# Recognition of a helical surface on an ArnR1-like protein

The surface covered by this 63-residue minibinder lay on the C-terminal helices of an ArnR1-like winged helix-turn-helix domain-containing protein from Bacillota. It was largely nonpolar, with an arginine and a glutamate supplying charge.

Target: MSSSELRYLIAANDLAKELQSVKQTDIANRLHVTKVSAYNAIERLREKEYIEKNDRKIVLTDRGREVLNEYMTIIRFMSAHLSLHCGTTENQAYEDALNATCAFSDVTRNGVANFIKSEMKGAQQALID

Starting binder: MSNRELYKLAFKAFVKAAKAGDKEKRKMYLWYLMDLYEEGDDGPTREELEEIKRIYFEAVRRD

In silico complex, binder last:
Amino acid sequence: MSSSELRYLIAANDLAKELQSVKQTDIANRLHVTKVSAYNAIERLREKEYIEKNDRKIVLTDRGREVLNEYMTIIRFMSAHLSLHCGTTENQAYEDALNATCAFSDVTRNGVANFIKSEMKGAQQALID
Amino acid sequence: MSNRELYKLAFKAFVKAAKAGDKEKRKMYLWYLMDLYEEGDDGPTREELEEIKRIYFEAVRRD
Repeated sequence: MSSSELRYLIAANDLAKELQSVKQTDIANRLHVTKVSAYNAIERLREKEYIEKNDRKIVLTDRGREVLNEYMTIIRFMSAHLSLHCGTTENQAYEDALNATCAFSDVTRNGVANFIKSEMKGAQQALID
Repeated sequence: MSNRELYKLAFKAFVKAAKAGDKEKRKMYLWYLMDLYEEGDDGPTREELEEIKRIYFEAVRRD
């Protein structure tokens, strides 16, 4: 998924936590993009089955939530390392992590996300033990 | 276990690792705490995350 498409999916997910009903115009306003740009990106996300439209309401599918979680796992990890160890601002670290994660091949992205999840599971188990 | 309970346990472990100079564990728990923050569901608050970062940078400066 392109970085542009991912930003729409993130915006849709974040707005779903804030609003009872998320519409295309809400996403366009959140991202400061034109209505045409938002329409085109949202249609691509629908074609990939990451979102669905029901009476102009935009909702993430289970597949959309799963793919978003894979991307966000990597973005959180990379952003933290860039911010803490490499001297970037929090905003720049997030932007670079997002763009870098989108640049990975599907195989690499899946492998990195699974590695990070395994490390987090290990950390959580150590806390409980 | 709720994210609030996980946060409390992870914060204690993080502070312990930071005080002990355990670079690997303090980094791992910082990372875990940031992940809990991004999940949102009763994880650390914004203010708690800023305190965590302050503790981390102070520990790094002492290295």

At the start, the binder's second helix made most of the contacts, spanning the target from Arg76 and Leu84 to Met120 and Leu127. Its first helix met the target's Gln124 and Leu127, and its third met Leu84, His85 and Glu90.

All structures and effects on binding were computational judgments of a modelled interface, not measurements. Each round compared a variant with the reference, meaning the best design so far, and mutations were carried forward only when that variant became the new reference.

## The second helix and the target's Arg76

In round 1, with glutamine in place of Asp35, the interface was predicted to be neither stronger nor weaker. The aspartate had formed a salt bridge with the target's Arg76, whereas glutamine rested against Met120. The bridge was apparently dispensable, or the new contact compensated for it. Asp35 stayed.

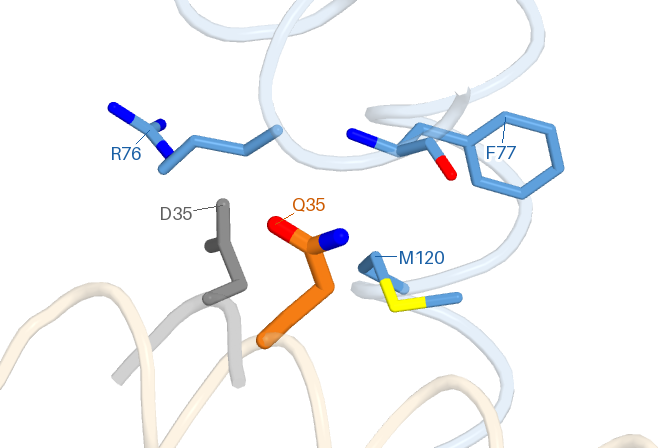
Glutamine (orange, new) in place of binder Asp35 (gray, old), with target Arg76, Phe77 and Met120 (blue). Only one of the repeated predictions is pictured each time, with dashes for its possible hydrogen bonds; only those that persist from model to model count as bonds in the text.

Round 2 combined phenylalanine in place of Tyr29, tryptophan in place of Glu38 and lysine in place of Arg46. The set seemed to help predicted binding greatly, and the variant became the reference. Glu38 had touched only the target's Arg76, but the broad indole also covered Ser79, Ala80, Glu90 and Tyr94. Phe29 reached the target's Ala126 as well as Leu127, while position 46 remained peripheral. Binder Tyr37 gained a hydrogen bond to Glu90, and Leu30 drew away from Leu84. This round alone could not apportion the credit.

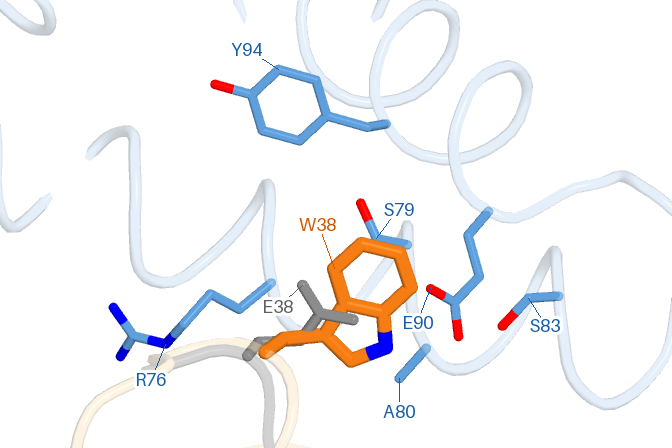
Tryptophan in place of Glu38, with the old binder overlaid on the new pose, near target Arg76, Ala80, Glu90 and Tyr94.

In round 3, grafting glutamate in place of Trp38 onto the reference greatly loosened its modelled grip. The side chain again reached only the target's Arg76, and Tyr37 lost its hold on Glu90. This single reversal showed that the tryptophan mattered greatly, probably by covering the surface and supporting its neighbour.

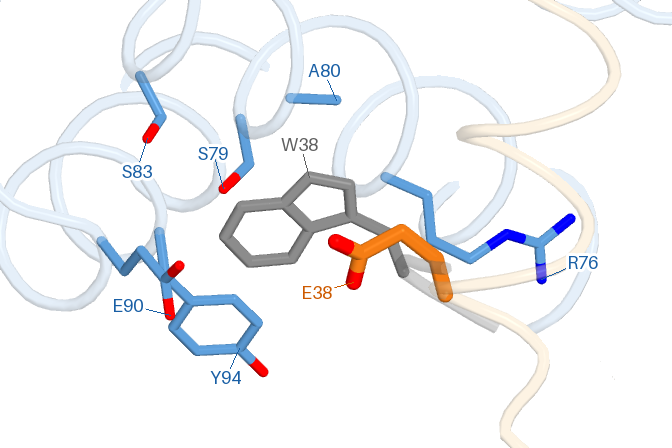
Glutamate in place of Trp38, with target Arg76, Ser79, Ala80, Glu90 and Tyr94.

## The patch around the target's Leu127

Round 4 put isoleucine in place of Tyr32, glutamate in place of Trp38 and aspartate in place of Glu39. With these mutations, binding was expected to be far poorer. The binder could not be placed reliably, so its new contacts were unknown. Tyr32 had lain across the target's Met120, Ala123, Gln124 and Leu127, but losing Trp38 was already enough for a large decline.

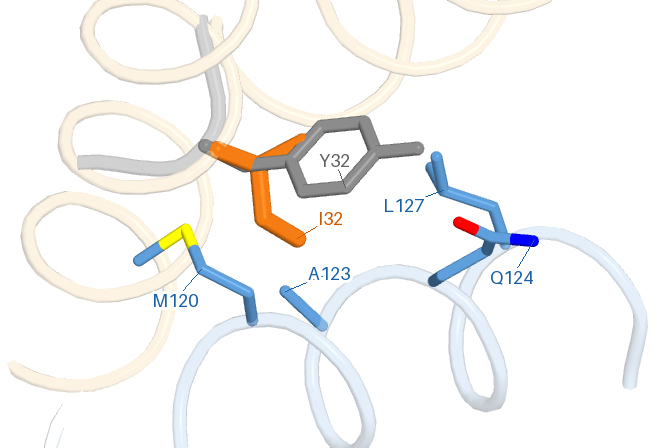
Isoleucine in place of Tyr32, overlaid on the earlier pose, with target Met120, Ala123, Gln124 and Leu127.

With valine in place of Phe29 in round 5, the computed interface became much weaker. The ring had covered the target's Ala126 and Leu127, and the variant yielded no trustworthy arrangement for comparison. Valine's shorter reach and lower helix propensity were both plausible causes.

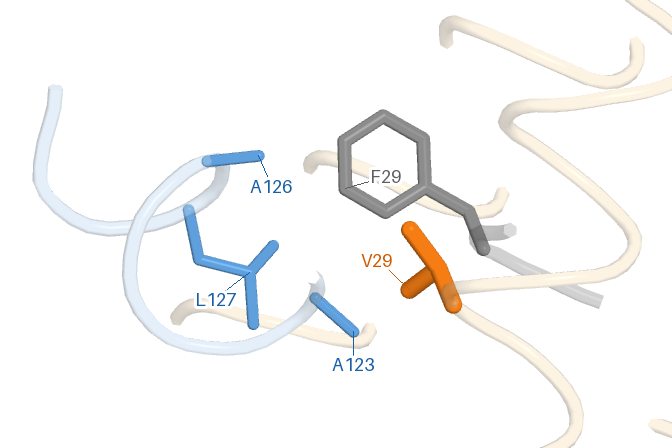
Valine in place of Phe29, with target Ala123, Ala126 and Leu127.

Histidine in place of Leu9, in round 6, seemed to hurt predicted binding. Both side chains only grazed the target's Leu127, but Gln124 lost its contact with binder Leu6 and its hydrogen bond with Tyr32. The more polar ring may have unsettled the first helix against the second.

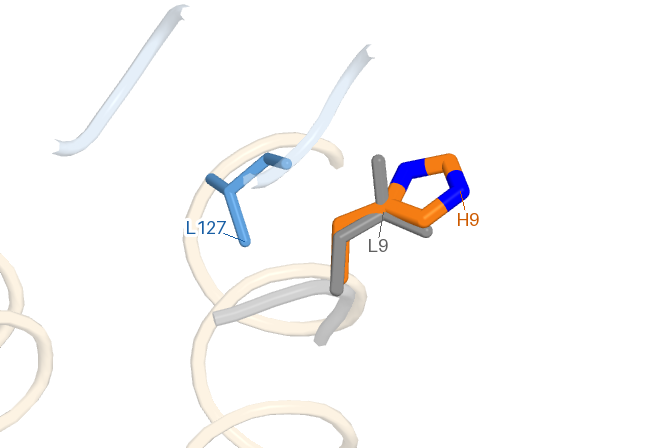
Histidine in place of Leu9, with target Leu127.

## The face bearing the target's Leu84 and Glu90

Introducing histidine in place of Trp38 in round 7 sharply loosened the predicted grip. The smaller ring retained only the target's Arg76, while binder Asp35 lost its salt bridge and Tyr37 left Glu90. Gains elsewhere, including a hydrogen bond from Trp31 to the target's His81, did not compensate. The site appeared to need the indole's breadth as well as its aromaticity.

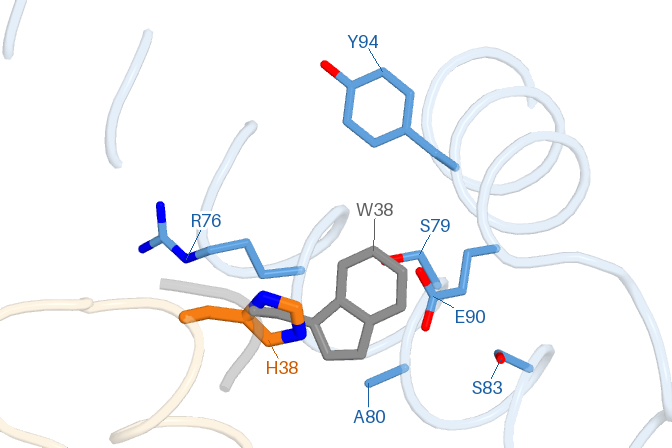
Histidine in place of Trp38, with target Arg76, Ser79, Ala80, Glu90 and Tyr94.

Round 8 put lysine in place of Tyr37, and binding was expected to be much poorer. A salt bridge with the target's Glu90 replaced the tyrosine's hydrogen bond and ring contact. Meanwhile Trp38 lost the target's Ser79 and Ala80, and Met34 lost Leu84. A flexible charge was apparently no substitute for a ring that supported the surrounding fit.

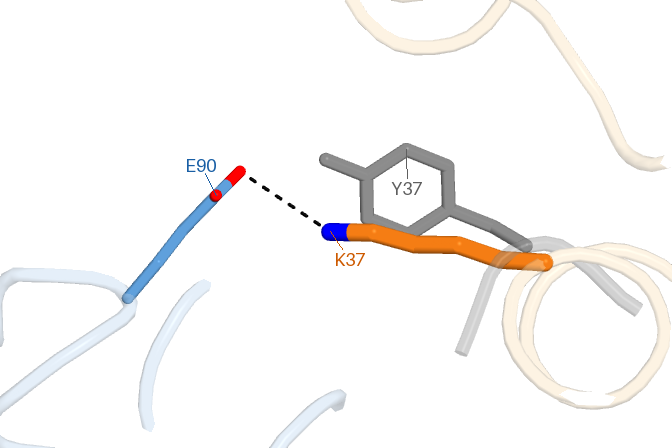
Lysine in place of Tyr37, with target Glu90.

With leucine in place of Phe57 in round 9, the modelled interface became far weaker. Leucine still touched the target's Leu84, but Tyr37 lost Glu90 and Trp38 lost Ser79. Binder Glu50 and Lys53 now approached Glu90, suggesting that the smaller side chain let the binder settle differently.

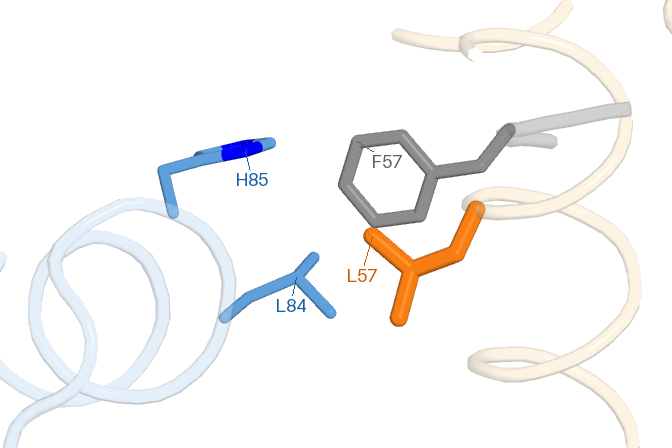
Leucine in place of Phe57, with target Leu84 and His85.

Tyrosine in place of Leu30, in round 10, seemed to hurt computed binding badly. Neither residue made much contact with the target's Leu84, yet Phe57 lost that partner, and the rings of Tyr37 and Trp38 no longer lay against Glu90. The extra bulk may have displaced neighbouring side chains.

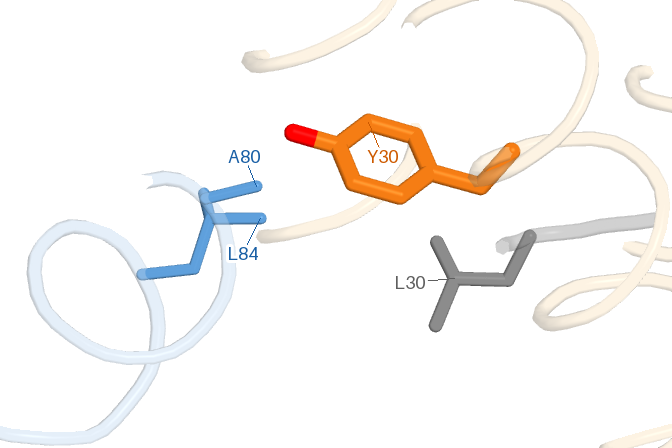
Tyrosine in place of Leu30, with target Ala80 and Leu84.

## The charges beside the target's Arg76

In round 11, grafting arginine in place of Glu39 improved the predicted grip, and this variant became the reference. Glutamate had scarcely reached the target's Arg76, whereas arginine lay against it despite their like charges. Arginines can associate through their flat guanidinium groups and long stems, which may have helped here. Binder Trp31 also gained the target's Phe115 and Glu119, and Phe29 gained Ala123.

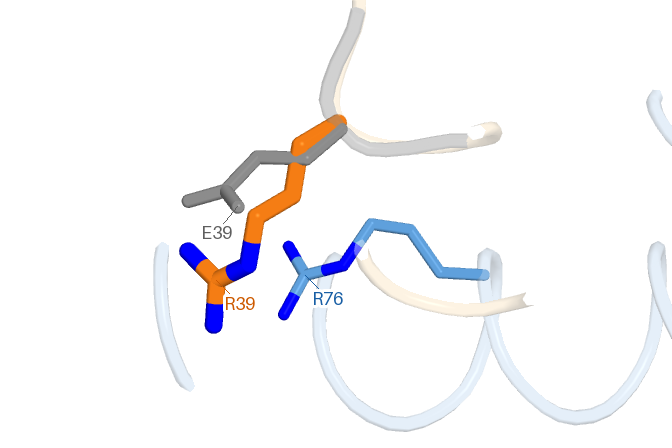
Arginine in place of Glu39, with target Arg76.

Round 12 put alanine in place of Arg39, and binding was expected to be poorer. The methyl group hardly reached the target's Arg76, and Trp31 lost Phe115. Arginine's benefit therefore seemed to involve its own side chain, beyond the mere removal of an acid.

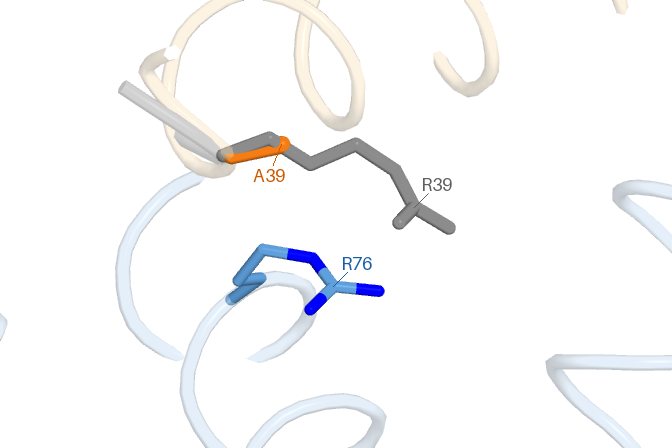
Alanine in place of Arg39, with target Arg76.

With glutamate in place of Asp35 in round 13, the computed interface became weaker. The salt bridge to the target's Arg76 and the contact with Met120 survived, but Phe29 lost Ala123 and Trp31 lost Phe115. Similarly sized glutamine had been tolerated in the starting design, so the cost may have come from maintaining the bridge with a longer side chain.

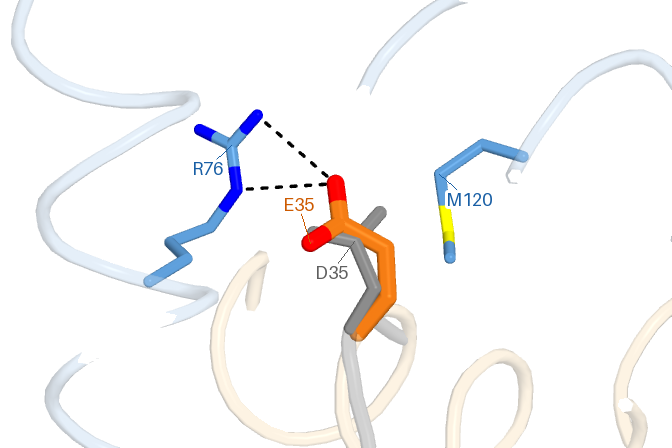
Glutamate in place of Asp35, with target Arg76 and Met120.

## The target's last helix and the rim of the site

Round 14 combined lysine in place of Met28, isoleucine in place of Tyr32 and glutamate in place of Trp38. Together they seemed to hurt predicted binding severely. Lys28 still met the target's Ala123, but Ile32 lacked the Met120 contact and the hydrogen bond to Gln124, and Glu38 reached only Arg76 and Ala80. The loss of tryptophan again obscured any separate cost of isoleucine.

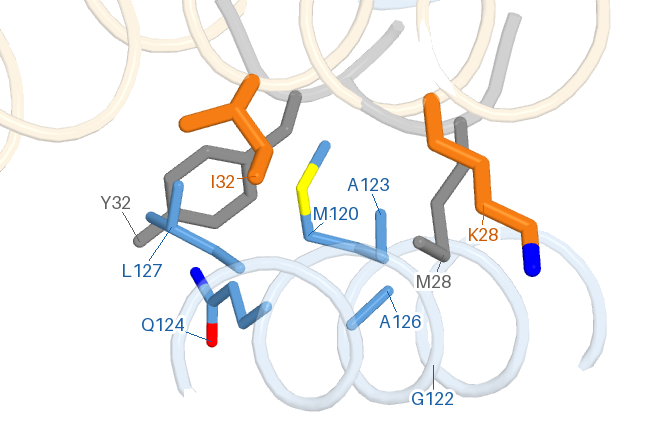
Isoleucine in place of Tyr32 and lysine in place of Met28, with target Met120, Ala123, Gln124 and Leu127.

In round 15, grafting only lysine in place of Met28 left the modelled grip essentially unchanged. Lysine preserved the contact with the target's Ala123, presumably through its hydrocarbon stem, making it an unlikely cause of the preceding decline. Met28 stayed.

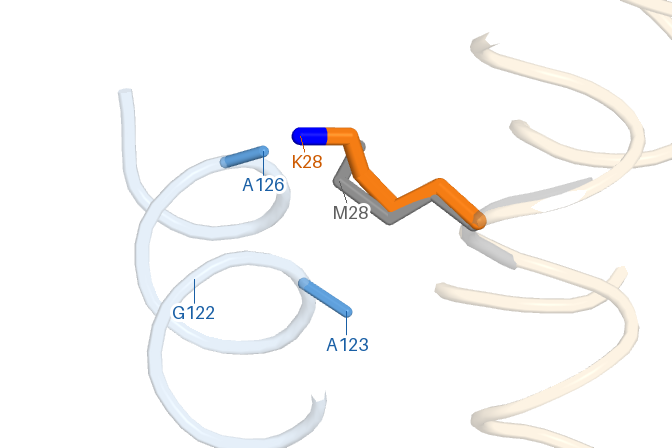
Lysine in place of Met28, with target Gly122, Ala123 and Ala126.

Round 16 put phenylalanine in place of Leu6, serine in place of Asp41 and phenylalanine in place of Leu49. Binding was expected to be comparable, and none was kept. Phe6 settled against the target's Gln124 and Ile128, while loop position 41 and position 49 lost faint contacts with the target's Lys17 and Glu90, respectively. The effects may have been small or may have cancelled.

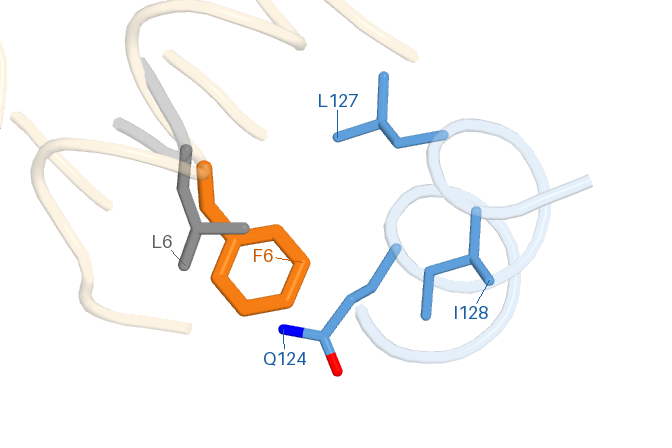
Phenylalanine in place of Leu6, with target Gln124, Leu127 and Ile128.

With tyrosine in place of Leu49 in round 17, the predicted interface became stronger, and the variant became the reference. Leucine, on the third helix, had only brushed the target's Glu90, and tyrosine did little more at Ala80 and Glu90. Binder Glu50 also came close to the like-charged Glu90. These contacts did not explain the gain.

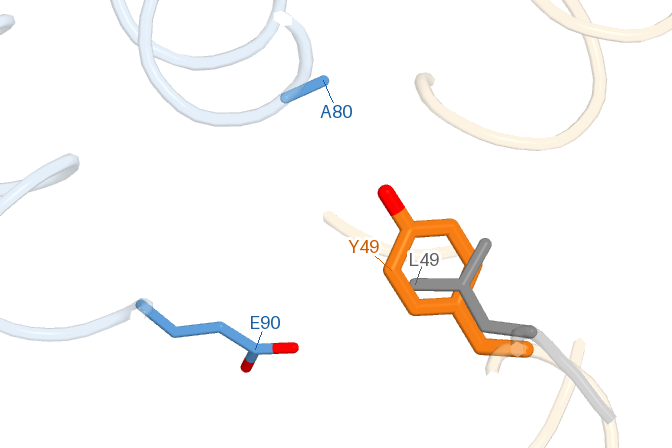
Tyrosine in place of Leu49, with target Ala80 and Glu90.

Tryptophan in place of Arg39, in round 18, seemed to hurt modelled binding greatly. The indole touched the target's Met72 as well as Arg76. Neighbouring Trp38 gained a backbone hydrogen bond to Arg76 but lost Tyr94, and Asp35 lost its salt bridge. A rigid, bulky ring apparently disturbed an arrangement that flexible arginine could join.

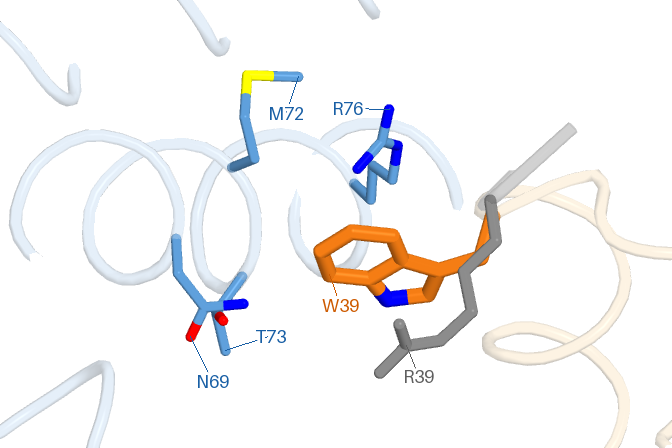
Tryptophan in place of Arg39, with target Asn69, Met72, Thr73 and Arg76.

In round 19, introducing leucine in place of Ala10 loosened the predicted grip. Both residues touched the target's Leu127, but Tyr32 now lost that partner, while Met28 gained Gly122. The larger side chain may have crowded the tyrosine away.

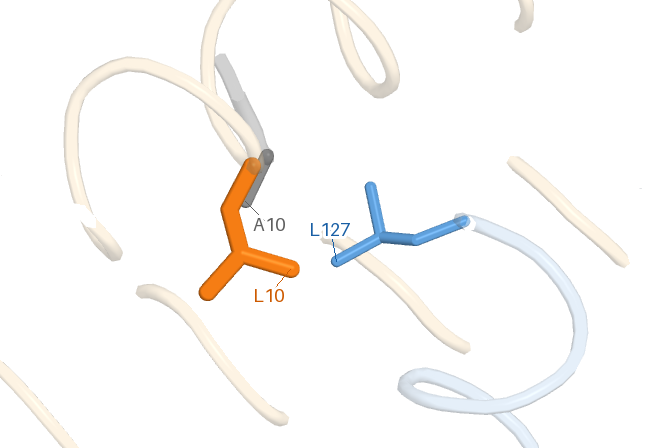
Leucine in place of Ala10, with target Leu127.

## The interface as a whole

The best design overall came from round 17 and was predicted to bind far better than the start. It carried Phe29, Trp38 and Lys46 from round 2, Arg39 from round 11, and Tyr49.

Final binder: MSNRELYKLAFKAFVKAAKAGDKEKRKMFLWYLMDLYWRGDDGPTKEEYEEIKRIYFEAVRRD

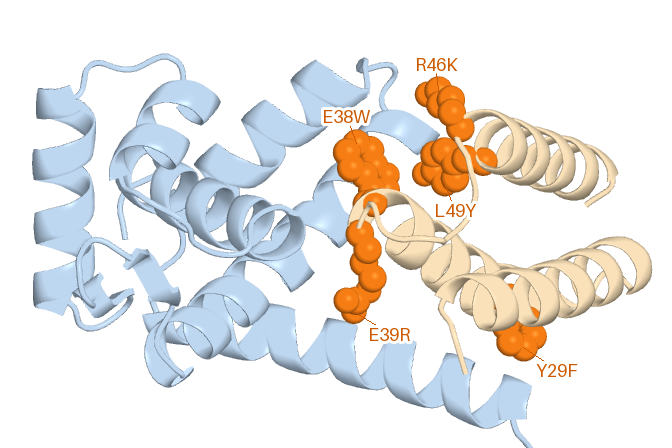
The final complex, with the target pale blue, the binder pale orange and side chains that differ from the start as orange spheres.

The predictions favored a binder whose second helix presented broad aromatic side chains. The clearest preference was for tryptophan at 38, spanning the target's Arg76, Ser79, Ala80, Glu90 and Tyr94. They also favored tyrosine at 37 against Glu90, phenylalanine at 29 over Ala126 and Leu127, and, on the third helix, phenylalanine at 57 against Leu84. Binder Trp31, Tyr32 and Met34 made extensive contacts but were never varied alone.

Around this core, the favored binder residues were a long, flexible arginine at 39, tyrosine at 49, leucine at 9 and 30, and a small alanine at 10. Position 35 accepted aspartate or glutamine, and position 28 methionine or lysine. The predictions argued against replacing the rings at 29, 37, 38 and 57 with smaller or charged side chains, adding bulk at 10 or 30, and placing histidine at 9, glutamate at 35, or alanine or tryptophan at 39. On this surface, they rewarded close fit more consistently than complementary charge.